Engineer: The target is a TetR family transcriptional regulator from Actinomycetes: MRREELLDAAEDLLCDQGSQALTLAAVAERAGCSKGGLLYHFSSKEALIKGMVERLIEDFDQLIAAQGHDTYTKNYLAATFAAVQSGRLRRWAVVTGASGNLYLLAPLRVAMARWHREGLGSEPDPAAAQIVRLACEGLWDVATHDPDLYDDDHYAELKRRLLDLLPA

The starting nanobody, numbered sequentially rather than by an antibody scheme, is: QVQLVETGGGLVQPGGSLKLSCAASGSLSSFGLVGWYRQAPGKQRELVATMLRRYAIFSEDSVKGRFTISRDNAKNTVYLQMNSLKPEDTAVYYCNAFNVRKYSENYWGQGTQVTVSS

Computed backbone of the complex, before any changes:
Amino acid sequence: MRREELLDAAEDLLCDQGSQALTLAAVAERAGCSKGGLLYHFSSKEALIKGMVERLIEDFDQLIAAQGHDTYTKNYLAATFAAVQSGRLRRWAVVTGASGNLYLLAPLRVAMARWHREGLGSEPDPAAAQIVRLACEGLWDVATHDPDLYDDDHYAELKRRLLDLLPA
Amino acid sequence: QVQLVETGGGLVQPGGSLKLSCAASGSLSSFGLVGWYRQAPGKQRELVATMLRRYAIFSEDSVKGRFTISRDNAKNTVYLQMNSLKPEDTAVYYCNAFNVRKYSENYWGQGTQVTVSS
């Protein structure tokens, strides 16, 4: 069983049935492997949650890098809203919301600090860039606590308005 | 190391459909992002759709309802099904495979022309 398939099963279980359903036995069953096969990759539930957190950080960085705009903030904005449109932001929020252990959240806090500071001094308008990044961070919080607060039309308008704050 | 070859482009009338295919010379399973960009004349290359692992990501809502992206890792191929084509979809479409763990591993095809004319 590949490590990525176990992370997929864990994420699906968490998103479909909530944090209390997330057990090593349930993940192994959903992935179609033995508990021993799962333990080969993940020694504990904490290791599994850490793996999911680390993967979402990697995936968001990939999505930012894929956007191709001329500033980091435009790429960050585009990646955030691409994640919203795909349902990825909501699923990532469920993963982060399931982390109750400070050590499991430490990689995310490091990543969030980096996302906030990356290339800020090189932005044409650093203050506007900070505003846009803070607004995007707010959407992560909304996705965590009230994922249905905004519909697709509202998200499209928010993206357009935030992009308008940034120099052309 | 990995070569990407696009096929399926051509001339089509508004409302028509095209299916683009991108065949890779090697395994696509290690790439976190495998997808499609487009570049219209005088414009910058832009993301159209990509597979982020098993999930389809679209750049805009307007293409999400009309386009479908899929990947077949066993065949080392990614597909873009384009329906309800509009003149503004006219562009060269490029296949891309990107490995985030090695930012220097970013492979592009040579592109295939899609022309939608009334």

Analyst: All the structures and outcomes here are computed predictions, with no experiment behind them.

Engineer: The first step changes binder arginine 101 to serine and serine 104 to threonine, both in CDR3. Arg101 forms a salt bridge with target Glu58, while Ser104 has no lasting contact. What happens?

Analyst: The design ranks better and becomes the template. Ser101 hydrogen-bonds to Glu58, binder Asn99 gains a hydrogen bond to target Gln62, and Thr104 stays unengaged. A smaller residue at 101 may let the loop settle, though neither edit is tested alone.

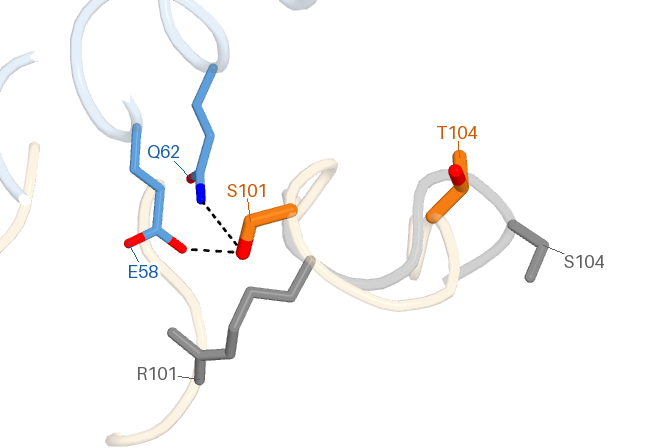
Arginine 101 to serine and serine 104 to threonine, with old side chains gray, new ones orange, and target Glu58 and Gln62 blue. Only one of the repeated predictions is pictured each time, with dashes for its possible hydrogen bonds; the discussion ignores those that don't recur across predictions.

Engineer: What about arginine 54 to asparagine, in CDR2? Arg54 forms salt bridges with target Asp8 and Asp12, but lies near the target's positive Arg91.

Analyst: It scores far below the template, with no reliable placement on the target. Short, neutral asparagine cannot keep those bridges, which probably outweigh any repulsion from Arg91.

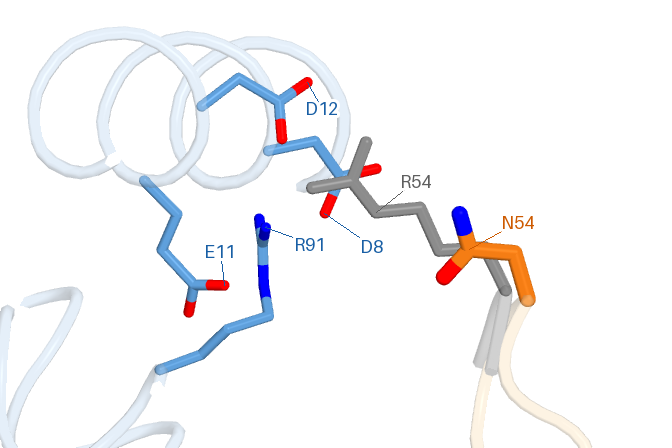
Arginine 54 to asparagine, beside target Asp8, Glu11, Asp12 and Arg91.

Engineer: Next come arginine 53 to proline and serine 101 to asparagine. Arg53 pairs with target Glu4, Glu58 and Asp59 and rests against target Arg55. Ser101 hydrogen-bonds to Glu58.

Analyst: The pair ranks far worse, and its pose is uncertain. Proline removes the charge and restricts the backbone, a plausible cause, although asparagine could contribute.

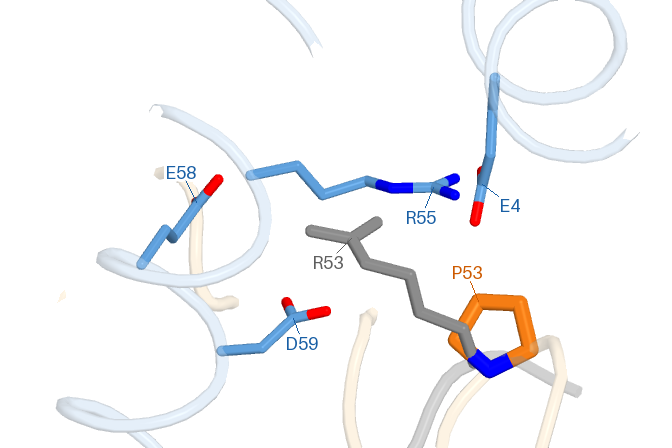
Arginine 53 to proline, laid onto the template's pose, with target Glu4, Arg55, Glu58 and Asp59.

Engineer: And leucine 52 to isoleucine with serine 101 to aspartate? Leu52, in CDR2, lies against target Asp59 and Trp92, and Ser101 still bonds to target Glu58.

Analyst: That ranks far worse, leaving no dependable contacts to read. Isoleucine branches nearer the backbone and may fit poorly, or aspartate may repel Glu58.

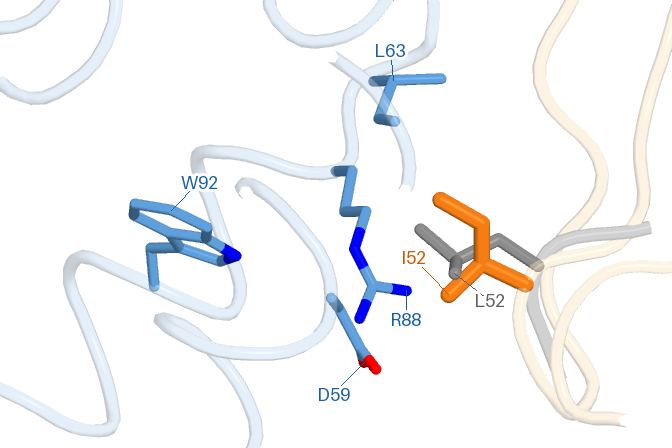
Leucine 52 to isoleucine, among target Asp59, Leu63, Arg88 and Trp92.

Engineer: This step changes tyrosine 55 to histidine and isoleucine 57 to alanine, both in CDR2. Tyr55 touches and hydrogen-bonds to target Arg88, while Ile57 meets target Leu63.

Analyst: The result falls far below the template and has no convincing pose. Both side chains shrink, so lost packing is a likely reason.

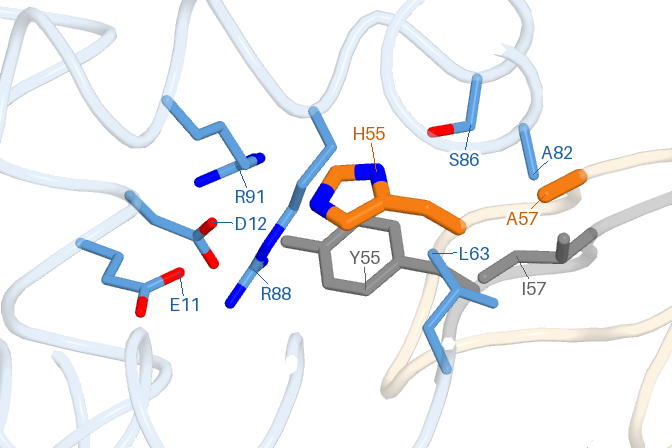
Tyrosine 55 to histidine and isoleucine 57 to alanine, with target residues including Glu11, Leu63 and Arg88.

Engineer: How about arginine 54 to threonine with phenylalanine 58 to tyrosine? Arg54 bridges target Asp8 and Asp12, while binder Phe58 only grazes target Ala82 and Gln85.

Analyst: It ranks far worse and cannot be placed with confidence. Losing Arg54 could be enough, judging by the asparagine step, so this says little about tyrosine.

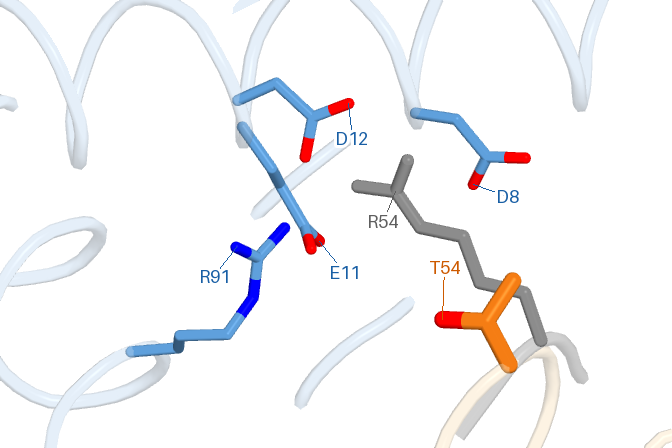
Arginine 54 to threonine, beside target Asp8, Glu11, Asp12 and Arg91.

Engineer: In CDR3, take phenylalanine 98 to leucine and valine 100 to isoleucine. Phe98 contacts target Ala65, and Val100 contacts target Gln62.

Analyst: This scores above the template, and both edits carry forward. Leu98 covers target Ala65 and Ala66, and Ile100 reaches target Asp61, Gln62 and Ala65. Two hydrogen bonds disappear, from binder Tyr55 to target Arg88 and from binder Asn99 to Gln62. Alanines leave the helix surface open to aliphatic side chains, and the pair's broader packing seems to outweigh those losses.

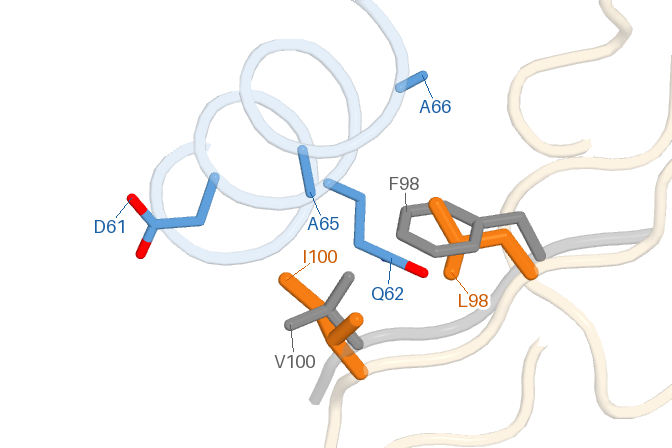
Phenylalanine 98 to leucine and valine 100 to isoleucine, with target Asp61, Gln62, Ala65 and Ala66.

Engineer: What follows from leucine 33 to phenylalanine with arginine 54 to glutamine? Leu33, in CDR1, leans on target Gln62, and Arg54 holds target Asp8 and Asp12.

Analyst: The design ranks far worse, with its placement unresolved. Glutamine is longer than asparagine but still uncharged, which again suggests that charge matters. Phenylalanine's bulk may also interfere.

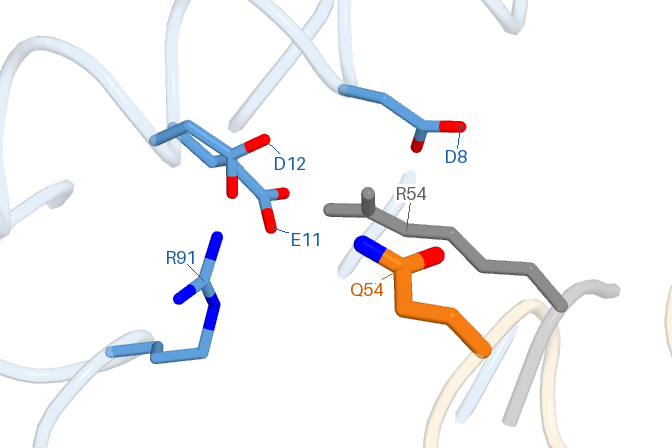
Arginine 54 to glutamine, beside target Asp8, Glu11, Asp12 and Arg91.

Engineer: Now arginine 53 to leucine and arginine 54 to isoleucine. Between them, these arginines pair with target Glu4, Asp8, Asp12, Glu58 and Asp59.

Analyst: That scores far below the template, and no trustworthy pose emerges. Hydrocarbon side chains would presumably leave this acidic patch without charged partners.

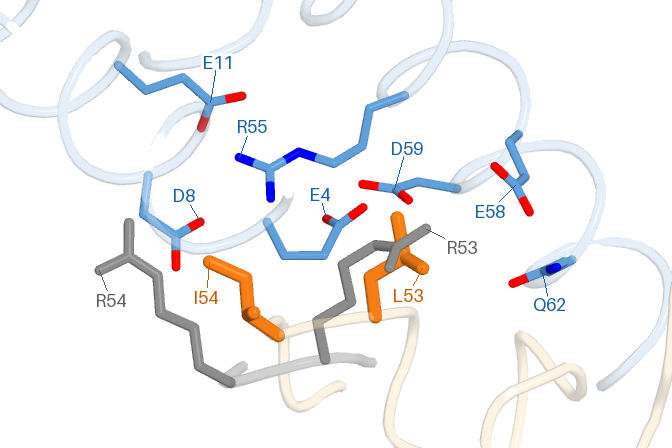
Arginine 53 to leucine and arginine 54 to isoleucine, with target residues including Glu4, Asp8, Glu58 and Asp59.

Engineer: What does isoleucine 100 to proline do? Ile100 spans target Asp61, Gln62 and Ala65.

Analyst: It ranks worse. Pro100 keeps only Gln62, binder Leu98 leaves target Ala65 and Ala66, and binder Ser101 loses its bond to target Glu58. Since neighbours on both sides suffer, proline probably bends the loop away from the helix.

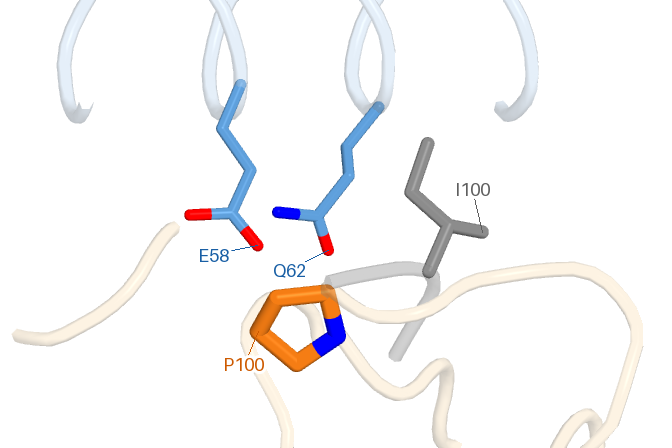
Isoleucine 100 to proline, with the old binder laid onto the new pose near target Glu58 and Gln62.

Engineer: Consider leucine 52 to arginine with tyrosine 55 to alanine. Leu52 sits against target Asp59 and Trp92. Tyr55 now hydrogen-bonds to target Glu11 and rests on target Arg88.

Analyst: Together they rank far worse, giving no credible arrangement. Arginine may not fit leucine's space despite the nearby aspartate, and alanine removes both ring and hydroxyl. Either could be responsible.

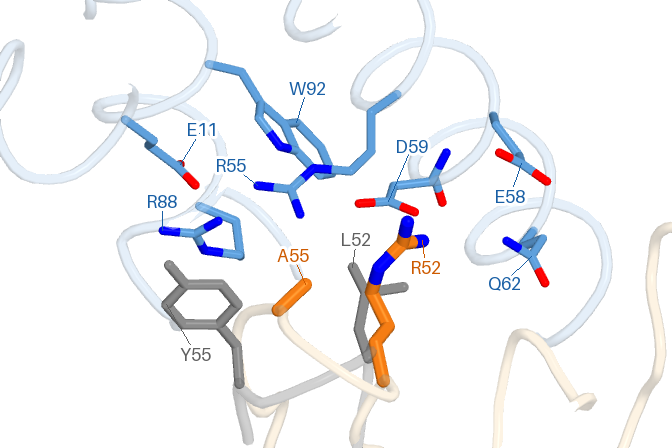
Leucine 52 to arginine and tyrosine 55 to alanine, laid onto the template's pose, with target residues including Glu11, Asp59, Arg88 and Trp92.

Engineer: And leucine 33 to isoleucine, where Leu33 touches target Gln62?

Analyst: It scores about level with the template, which keeps leucine. Ile33 touches target Ala66 as well as Gln62, and binder Tyr55 regains its hydrogen bond to target Arg88. The contacts don't explain why these additions bring no gain.

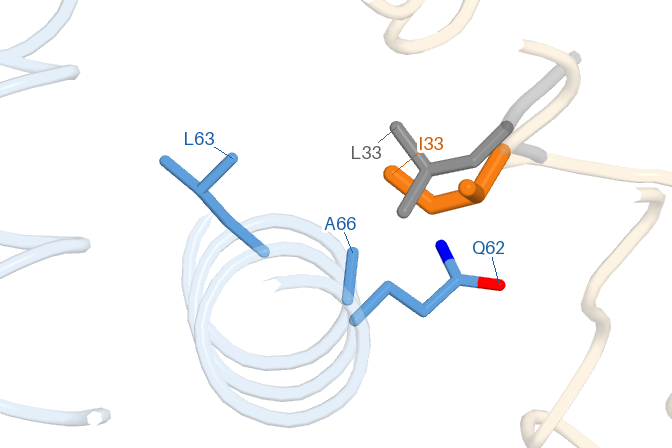
Leucine 33 to isoleucine, near target Gln62, Leu63 and Ala66.

Engineer: Next are leucine 33 to asparagine and serine 59 to tyrosine. Leu33 meets target Gln62, while Ser59, in CDR2, just brushes target Gln85 and Lys159.

Analyst: This lands far below the template, with no clear pose. A polar residue at 33 may pack poorly, or tyrosine may crowd the interface edge. The step cannot separate the two.

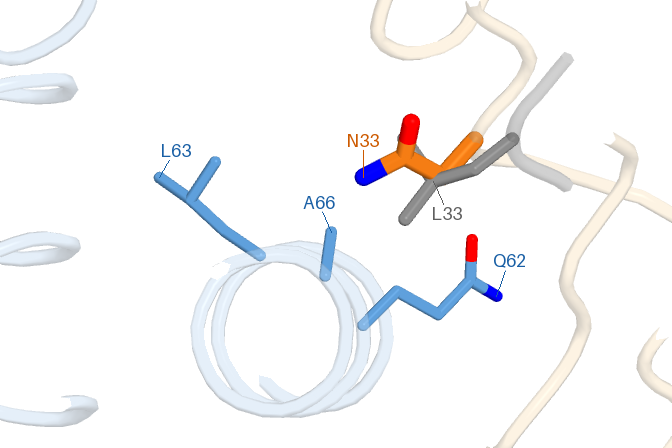
Leucine 33 to asparagine, near target Gln62, Leu63 and Ala66.

Engineer: What about glycine 32 to proline, in CDR1? Gly32 hardly reaches target Gln62.

Analyst: It ranks better and becomes the template. Pro32 presses against Gln62, binder Tyr55 gains packing and a hydrogen bond with target Arg91, and binder Ile57 reaches target Ala82. The ring adds contact surface and may stiffen CDR1 in a shape that also helps seat CDR2.

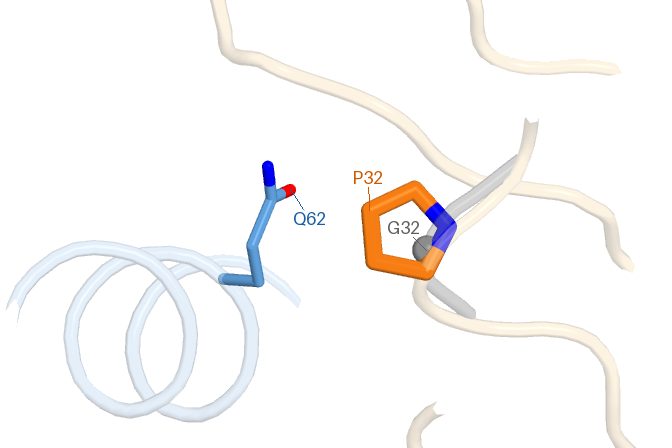
Glycine 32 to proline, beside target Gln62.

Engineer: Then arginine 53 to glycine with isoleucine 100 to valine? Arg53 bridges target Glu4, Glu58 and Asp59. Ile100 covers target Asp61, Gln62 and Ala65, and its backbone hydrogen-bonds to Gln62.

Analyst: The design ranks far worse. Gly53 holds no stable contact, whereas Val100 loses only Asp61. Binder Leu52 picks up target Leu63, but binder Arg54 loses a salt bridge to target Glu11, and framework Tyr37 and Lys64 lose hydrogen bonds to the target backbone at Ala66 and Gln85. Earlier templates tolerate valine, so losing Arg53 is the likelier cause, though that edit is not isolated.

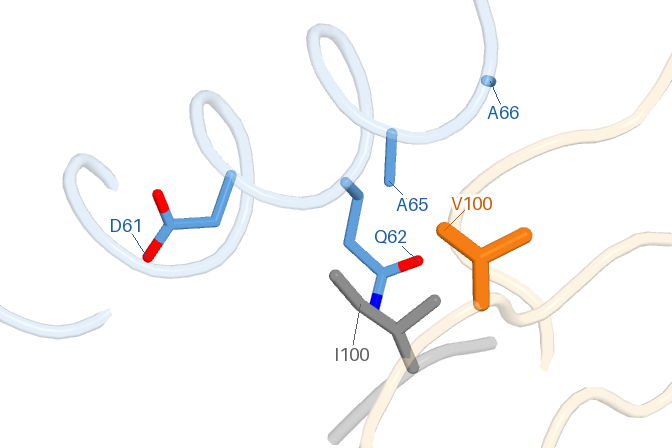
Isoleucine 100 to valine, with target Asp61, Gln62, Ala65 and Ala66.

Engineer: Which design comes out best overall?

Analyst: The template carrying Pro32, Leu98, Ile100, Ser101 and Thr104. It ranks far better than the start, and its interface is confidently predicted: QVQLVETGGGLVQPGGSLKLSCAASGSLSSFPLVGWYRQAPGKQRELVATMLRRYAIFSEDSVKGRFTISRDNAKNTVYLQMNSLKPEDTAVYYCNALNISKYTENYWGQGTQVTVSS

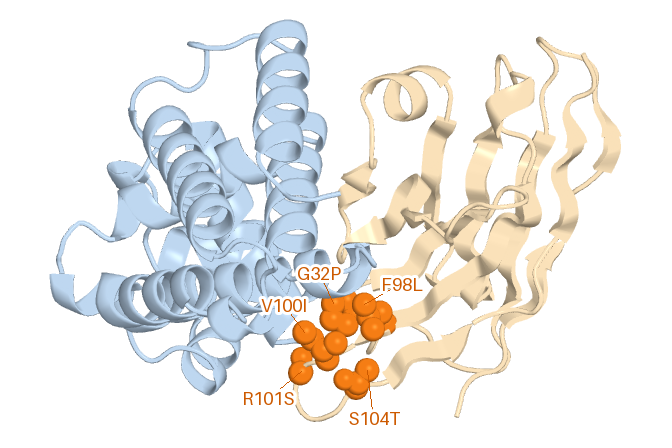
The final complex, with the target pale blue, the binder pale orange and side chains that differ from the start as orange spheres.

Engineer: So what does this target want from a binder?

Analyst: The predictions favor arginines at binder positions 53 and 54, facing the target's acidic helices. The evidence is cleanest for 54, since 53 only changes alongside other edits. Beside them, they favor keeping Leu52 against target Trp92, Tyr55 among target Glu11, Arg88 and Arg91, and Ile57 against target Leu63, although those lessons also come from paired edits.

Along the target helix from Asp61 to Ala66, they favor nonpolar packing from the binder: proline at 32, leucine or isoleucine at 33, leucine at 98 and isoleucine at 100. A small polar serine suits 101, where it ends up hydrogen-bonding to target Gln62. They argue against neutralizing either arginine, shrinking the CDR2 packing residues, or putting proline at 100.